The target is an aspartyl protease from Phyllobacteriaceae, possibly a single domain of it.

Target sequence: MTDNQETIWTKIGFDQPVDNLIQNGPTASVAIRSPDGGDVVRAVALFDTGAAGTAIGPDLANRLTLQPIDSGVIHEAGRDPLSAPFFRVQIIIPGIGSWIELDVAGLPALARPHDILIGRDFLSHFRFSVDFTEGRVALHFKNEASTT

Starting minibinder: SGYKVLIEKLSPTEFKVKVLTPEVTVNFVFNVADPDIELEDLEVEIEFVYDHEEGRTYVFAFAYDEDGNLLVDAVFDENGNLLSQIDYDVEGR

Computed backbone of the complex, before any changes:
């Protein structure tokens, strides 16, 4: 063990055209699957720091044949509380190299171009950066070698 | 980085796509509801997603029309075998 060990960060980029980043927000293609088996599906995910939890649209839940694990209430400002199913899913983002398991809300109003809203339940494990002026989007995480 | 896309319109509503990369060749057939979509209107993209934990690679192929509407998602394994596909611009969607 050295006295001068430094943290090594890996950067995963999701750069996109500036106009697209402004219009659609910071997005990525992800793989998603049910932990209970079935197909691996591509989905378009928005990185959403405004969301505490991750959510998926109803079409994606149906496509994956997801079974609810729980139900909950979603509160939106100026609206009555909405009951929503919760599902367990596994998501992999290009460059991360492993499936990440999350419990996600079914969000009925979620529409194209986003299939998934990735919230702080996921993002809190990363340094997340967006540069709207240059169209740069990135996740940074600790390198495995620096953590072992 | 470099890949070649070959597109054939099989019928007014059906397209065949072949994507050649150094790593793999993938091909699929998809349908659209609008018979006026032509070969030059399509924008086809490919992406690789590596799963180091299970030792697998997923290959995404997807296409947009000229207005940026998503027409198809296809997922392949590293050998070019189709694992899943969704056609978005079809009747009953």
């Amino acid at each position: 063990m050295t006295d001068n060990q430094e943290t090594i960060w890996t950067k995963i980029g999701f750069d996109q055209p500036v106009d697209n980043l402004i219009q659609n927000g910071p997005t990525a293609s992800v793989a998603i699957r049910s932990p209970d088996g079935g197909d691996v599906v591509r989905a378009v995910a928005l990185f959403d720091t405004g969301a505490a939890g991750t959510a998926i649209g109803p079409d994606l839940a149906n496509r994956l044949t997801l079974q609810p694990i729980d139900s909950g209430v979603i509160h939106e400002a100026g609206r009555d509380p909405l009951s929503a199913p919760f599902f367990r899913v596994q998501i992999i983002i290009p460059g991360i190299g492993s499936w990440i398991e999350l419990d996600v809300a079914g969000l009925p109003a979620l529409a194209r171009p986003h299939d998934i809203l990735i919230g702080r339940d996921f993002l809190s494990h990363f340094r997340f950066s967006v540069d709207f002026t240059e169209g740069r989007v990135a996740l940074h995480f600790k390198n495995e070698a620096s953590t072992t | 980085s470099g890949y070649k896309v070959l597109i054939e319109k099989l019928s007014p509503t059906e397209f065949k796509v072949k994507v050649l990369t150094p790593e793999v060749t993938v091909n699929f057939v998809f349908n659209v509801a609008d018979p006026d979509i032509e070969l030059e209107d399509l924008e086809v993209e490919i992406e690789f997603v590596y799963d180091h934990e299970e030792g697998r690679t997923y290959v995404f192929a997807f296409a947009y029309d000229e207005d940026g509407n998503l027409l198809v998602d296809a997922v392949f394994d590293e050998n070019g075998n189709l694992l899943s596909q969704i056609d978005y611009d079809v009747e009953g969607r």

Nothing here rests on binding measurements; every structure and effect is a prediction.

## E53S

The E53S variant shows far better predicted binding and becomes the incumbent. In this binder loop, serine keeps glutamate's backbone hydrogen bond to target Gly97 and its contact with target Ser98. Elsewhere, binder Tyr58 gains packing against target Ile92. A small, neutral side chain may let the loop settle better, but the contacts hardly explain so large a gain.

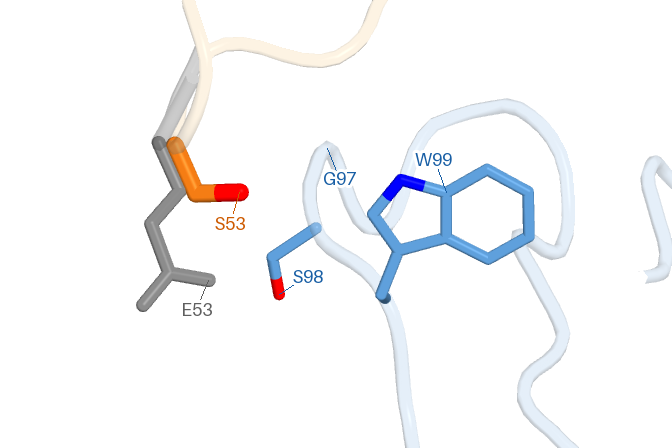
E53S beside target Gly97, Ser98 and Trp99, with the old side chain gray, the new one orange and target residues blue. Here and below, any dashes link polar atoms that lie close in one sampled model; only those that persist from model to model count as bonds in the text.

## Y50T

With Y50T, binding drops sharply, per model. Binder Tyr50, on strand 4, only grazes target Ile92 and Gly97, yet threonine leaves no reliable docking arrangement. Those light contacts explain little; perhaps the ring supports the binder's own structure.

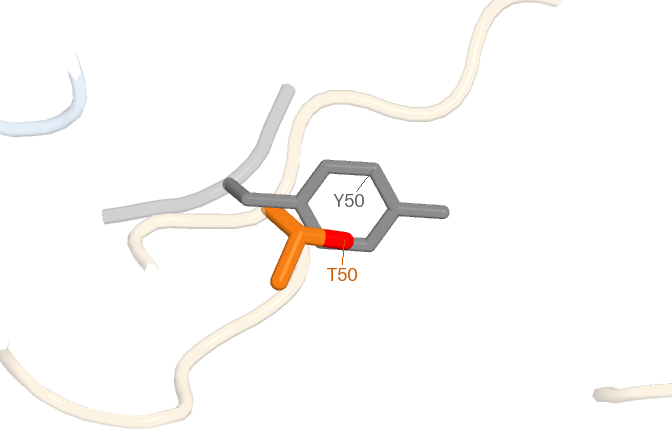
Y50T overlaid on the incumbent's pose, with no target residue near enough to draw.

## E47F/S53Y/V75F

The predicted effect of E47F/S53Y/V75F on binding is strongly detrimental. Binder Phe47 trades a hydrogen bond to target Ser29 for packing against Pro94 and Gly95. Binder Tyr53 leaves target Gly97 and Ser98 for Arg33, Pro35 and Gln90, while binder Phe75 touches target Val40 instead of Val41, keeping Arg42.

The whole binder shifts, and its Asp51 and Tyr58 lose contact with target Ile92. The new contacts apparently cannot replace the old ones, though no single mutation can be blamed.

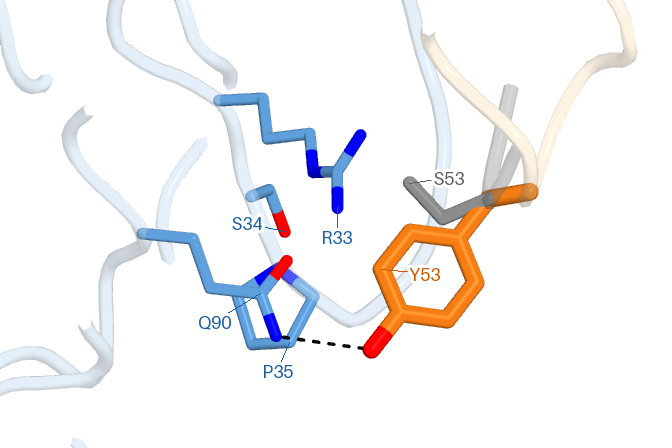
S53Y near target Arg33, Ser34, Pro35 and Gln90, with the old binder overlaid on the new pose.

## D73P

Upon D73P, the complex is predicted to form far less readily. Binder Asp73, on strand 6, lies against target Arg42 and forms a salt bridge with it; with proline, the binder cannot be placed reliably. Proline removes both the charge and a backbone NH, so it may damage the strand as well.

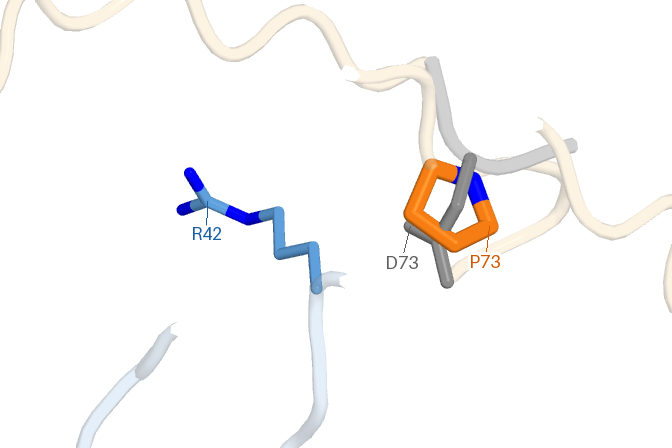
D73P beside target Arg42.

## E54R

The E54R variant shows much poorer predicted binding. Glu54, in the binder's loop, pairs with target Arg33 and rests against Trp99. Reversing the charge would bring like charges together, a plausible reason why no convincing complex emerges.

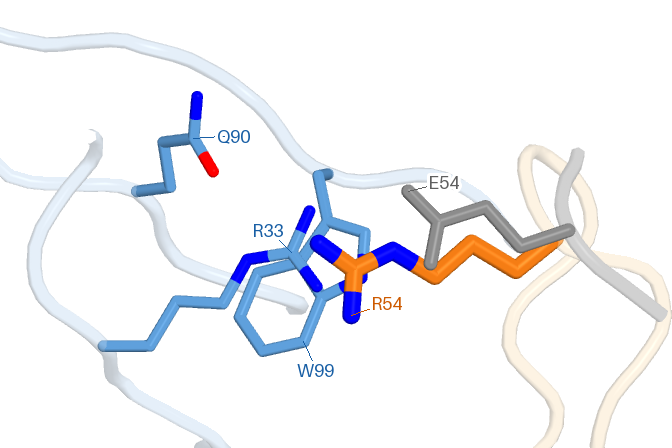
E54R overlaid on the incumbent's pose, near target Arg33, Gln90 and Trp99.

## F60Y

Try F60Y, and modelled binding falls steeply. Binder Phe60, on strand 5, sits against target Ser29, Val30, Ala31 and Arg42. Adding just a hydroxyl leaves the docking uncertain, suggesting that this spot lacks either room or a hydrogen-bond partner for it.

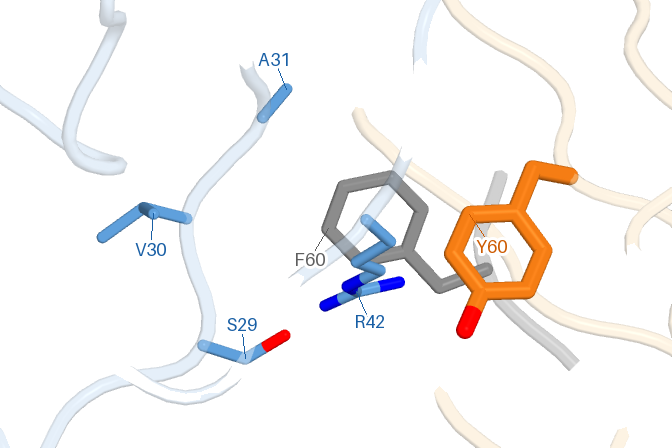
F60Y with target Ser29, Val30, Ala31 and Arg42.

## V75H

The effect of V75H on computed binding is severely detrimental. Binder Val75, on strand 6, nestles against target Val41 and Arg42, whereas the histidine variant has no well-defined placement. A larger, polar ring probably fits this patch badly, and it also gives up valine's preference for strands.

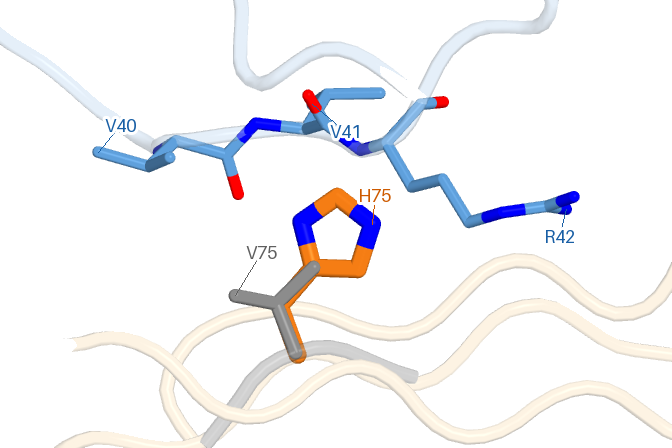
V75H overlaid on the incumbent's pose, near target Val40, Val41 and Arg42.

## H52F

Upon H52F, the complex is expected to form more readily, so the incumbent now carries H52F/E53S. In the previous incumbent, binder His52 offers only a backbone hydrogen bond to target Gly97. Phenylalanine keeps that bond and also lies against the glycine, although binder Ser53 loses touch with target Ser98. Glycine leaves its backbone exposed, which may suit a hydrophobic neighbor.

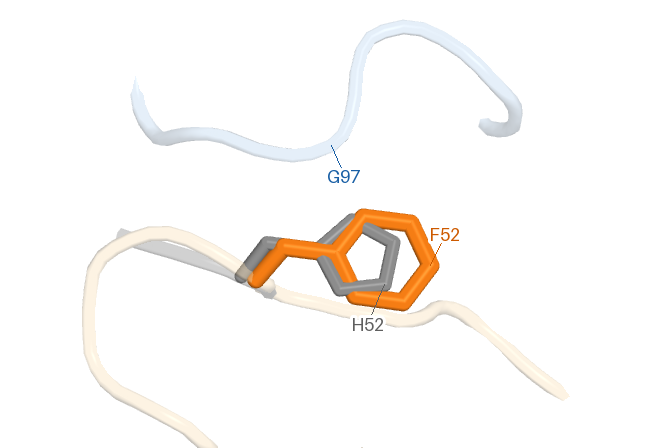
H52F beside target Gly97.

## Y58H/F60I/D73Q

The Y58H/F60I/D73Q variant shows far weaker predicted binding, with no dependable bound structure. It shrinks binder Tyr58, which covers target Val40, Ile92 and Trp99, and replaces the flat ring at binder position 60 with a branched chain. It also neutralizes the salt-bridge partner of target Arg42. Any of these could contribute.

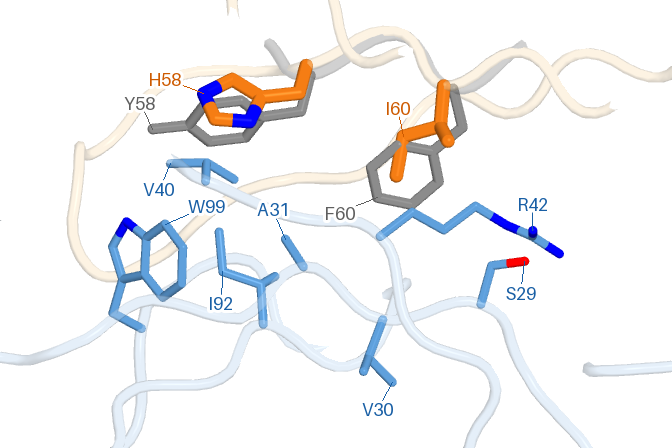
F60I and Y58H overlaid on the incumbent's pose, with target residues including Ala31, Val40, Arg42, Ile92 and Trp99.

## F52L/F62M/D73E

With F52L/F62M/D73E, binding drops, per model. Binder Leu52 preserves the contacts with target Gly97, and binder Met62 and Glu73 still meet target Arg42, salt bridge included. Binder Ser84, however, loses its packing against target Asp39. Such similar contacts leave the decline largely unexplained.

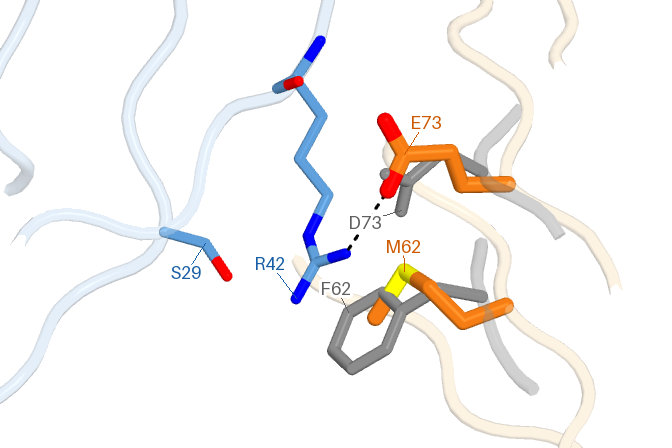
D73E and F62M near target Ser29 and Arg42.

## F60V/D73E/R93K

The predicted effect of F60V/D73E/R93K is very unfavorable, and the binder finds no clear seat. Binder Arg93 is a loop residue with no lasting target contact, so suspicion falls on the other mutations. Valine may underfill the space Phe60 occupies on the binder's sheet, while glutamate may misplace the charge facing target Arg42.

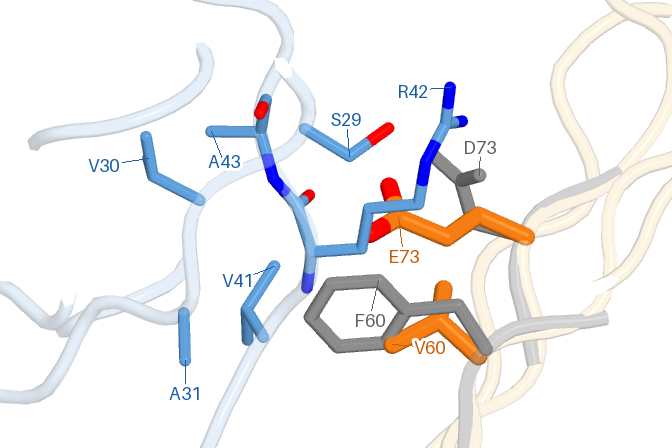
F60V and D73E overlaid on the incumbent's pose, near target Ser29 to Ala31 and Val41 to Ala43.

## V17A

Upon V17A, the modelled complex forms about as readily, and the incumbent stays. Neither valine nor alanine at this position on binder strand 2 makes a consistent target contact, which fits the neutral result.

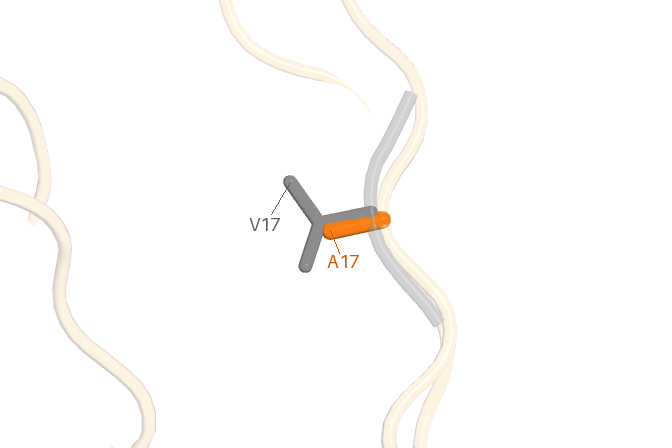
V17A, with no target residue near enough to draw.

## F62A

The F62A variant shows poorer predicted binding. Binder Phe62, on strand 5, leans on target Arg42, which alanine scarcely reaches. Binder Tyr64 gains a hydrogen bond to that arginine, but binder Glu47 loses its bond to target Ser29, and binder Ser84 switches its packing from target Asp39 to Val41. The rearrangement apparently does not make up for the missing ring.

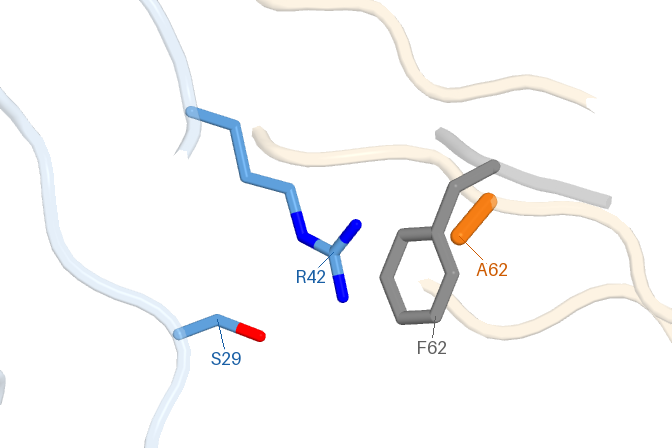
F62A near target Ser29 and Arg42.

## F60L

Try F60L, and computed binding drops heavily, with no trustworthy docking. Leucine is still hydrophobic, but in this background it may not cover target Ser29, Val30, Ala31 and Arg42 as well as the broader phenylalanine does.

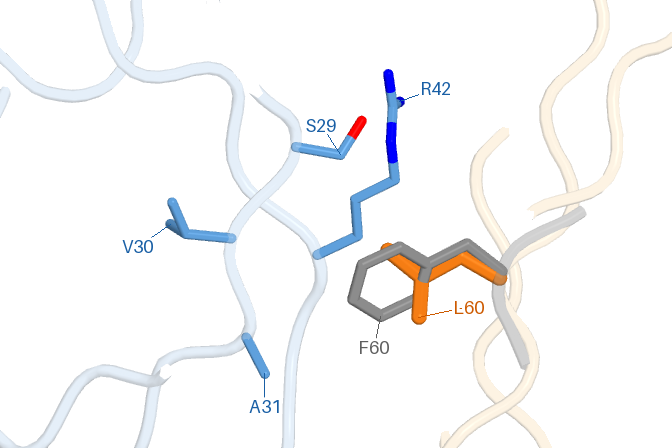
F60L overlaid on the incumbent's pose, with target Ser29, Val30, Ala31 and Arg42.

## E47I

The effect of E47I on predicted binding is strongly detrimental. Binder Glu47, on strand 4, hydrogen-bonds to target Ser29, while isoleucine merely brushes Ser29 and Pro94. Binder Tyr58, Phe60 and Val75 also lose packing against target Ile92, Ser29 and Arg42, respectively. The longer, polar side chain may help seat the whole sheet.

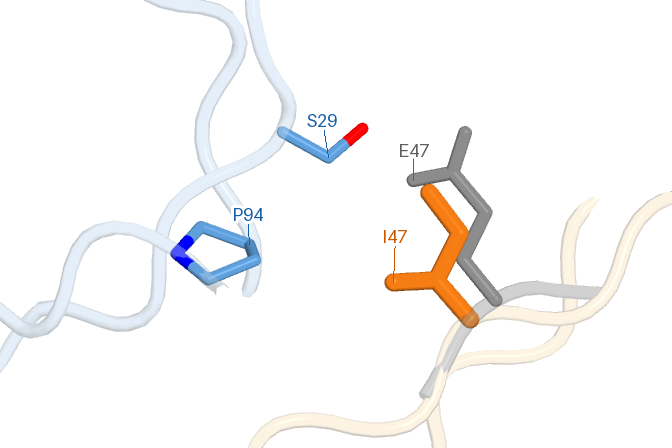
E47I beside target Ser29 and Pro94.

## F60L/F62A/I86D

Upon F60L/F62A/I86D, the complex is predicted to form more readily, and all three mutations join the incumbent. On binder strand 7, Ile86 simply rests against target Arg63; aspartate keeps that contact and adds a salt bridge. Binder Asp73 now pairs with that arginine too.

Binder Leu60 touches the same target residues as phenylalanine did, binder Ala62 reaches target Arg42, and binder Tyr64 hydrogen-bonds to it. Meanwhile, binder Glu47 exchanges its bond to target Ser29 for contact with Pro94, and binder Tyr58 loses target Ile92.

F60L and F62A each hurt alone, so their effects depend on context. The new charge pairing may compensate for them, or the two smaller side chains together may let the sheet sit differently. Without I86D on its own, the credit cannot be assigned.

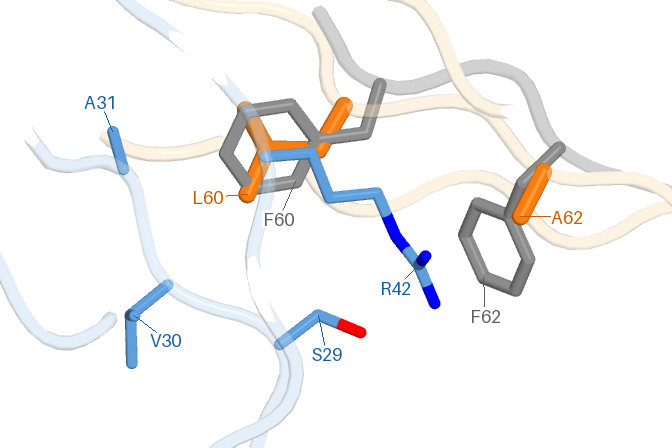
F60L and F62A with target Ser29, Val30, Ala31 and Arg42.

## D73E

The D73E variant shows far poorer predicted binding. In the incumbent, binder Asp73 bridges target Arg42 and Arg63; with glutamate, the bound arrangement becomes uncertain. The charge is unchanged, so the extra methylene probably spoils the geometry. Glutamate does retain its bridge to target Arg42 in F52L/F62M/D73E, but that variant also loses ground.

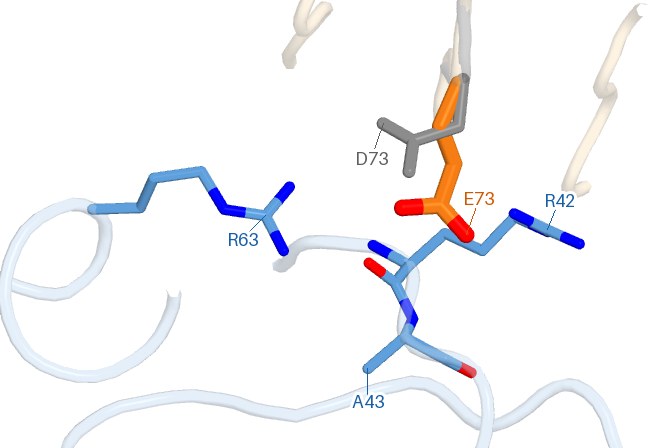
D73E overlaid on the incumbent's pose, near target Arg42, Ala43 and Arg63.

## What the predictions favor

The best design is H52F/E53S/F60L/F62A/I86D, with a confidently modelled interface and far better predicted binding than the start.

Final sequence: SGYKVLIEKLSPTEFKVKVLTPEVTVNFVFNVADPDIELEDLEVEIEFVYDFSEGRTYVLAAAYDEDGNLLVDAVFDENGNLLSQDDYDVEGR

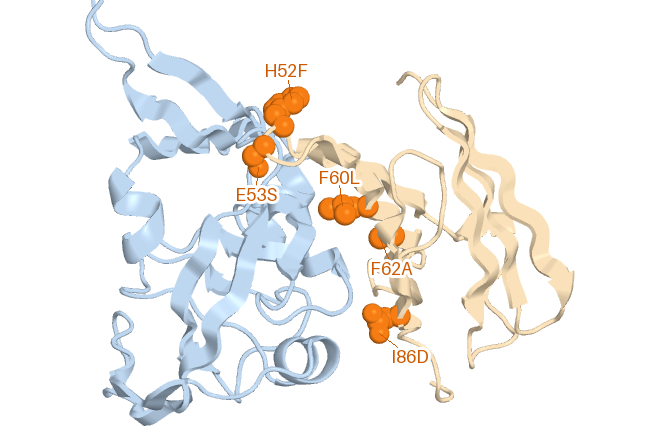
The final complex, with the target pale blue, the binder pale orange and the side chains changed from the start as orange spheres.

The predictions favor acidic binder residues facing the target's arginines: Glu54 for target Arg33, Asp73 for target Arg42 and Arg63, and, as part of a combination, Asp86 for target Arg63. Length matters along with charge, and position 73 prefers aspartate.

They also favor a largely hydrophobic sheet face. Binder Val49 meets target Ile92 and Pro94, binder Tyr58 covers target Val40 and Trp99, and binder Val75 lies along target Val40 to Arg42. Binder positions 60 and 62 work as a pair of phenylalanines, or as leucine and alanine alongside Asp86. The binder's loop does best with Phe52 and Ser53, holding a backbone hydrogen bond to target Gly97.

On the binder, the predictions argue for keeping Glu47 and Tyr50 and for avoiding positive charge at 54, tyrosine at 60, proline or glutamate at 73, and histidine at 75. They also disfavor shrinking either 60 or 62 on its own.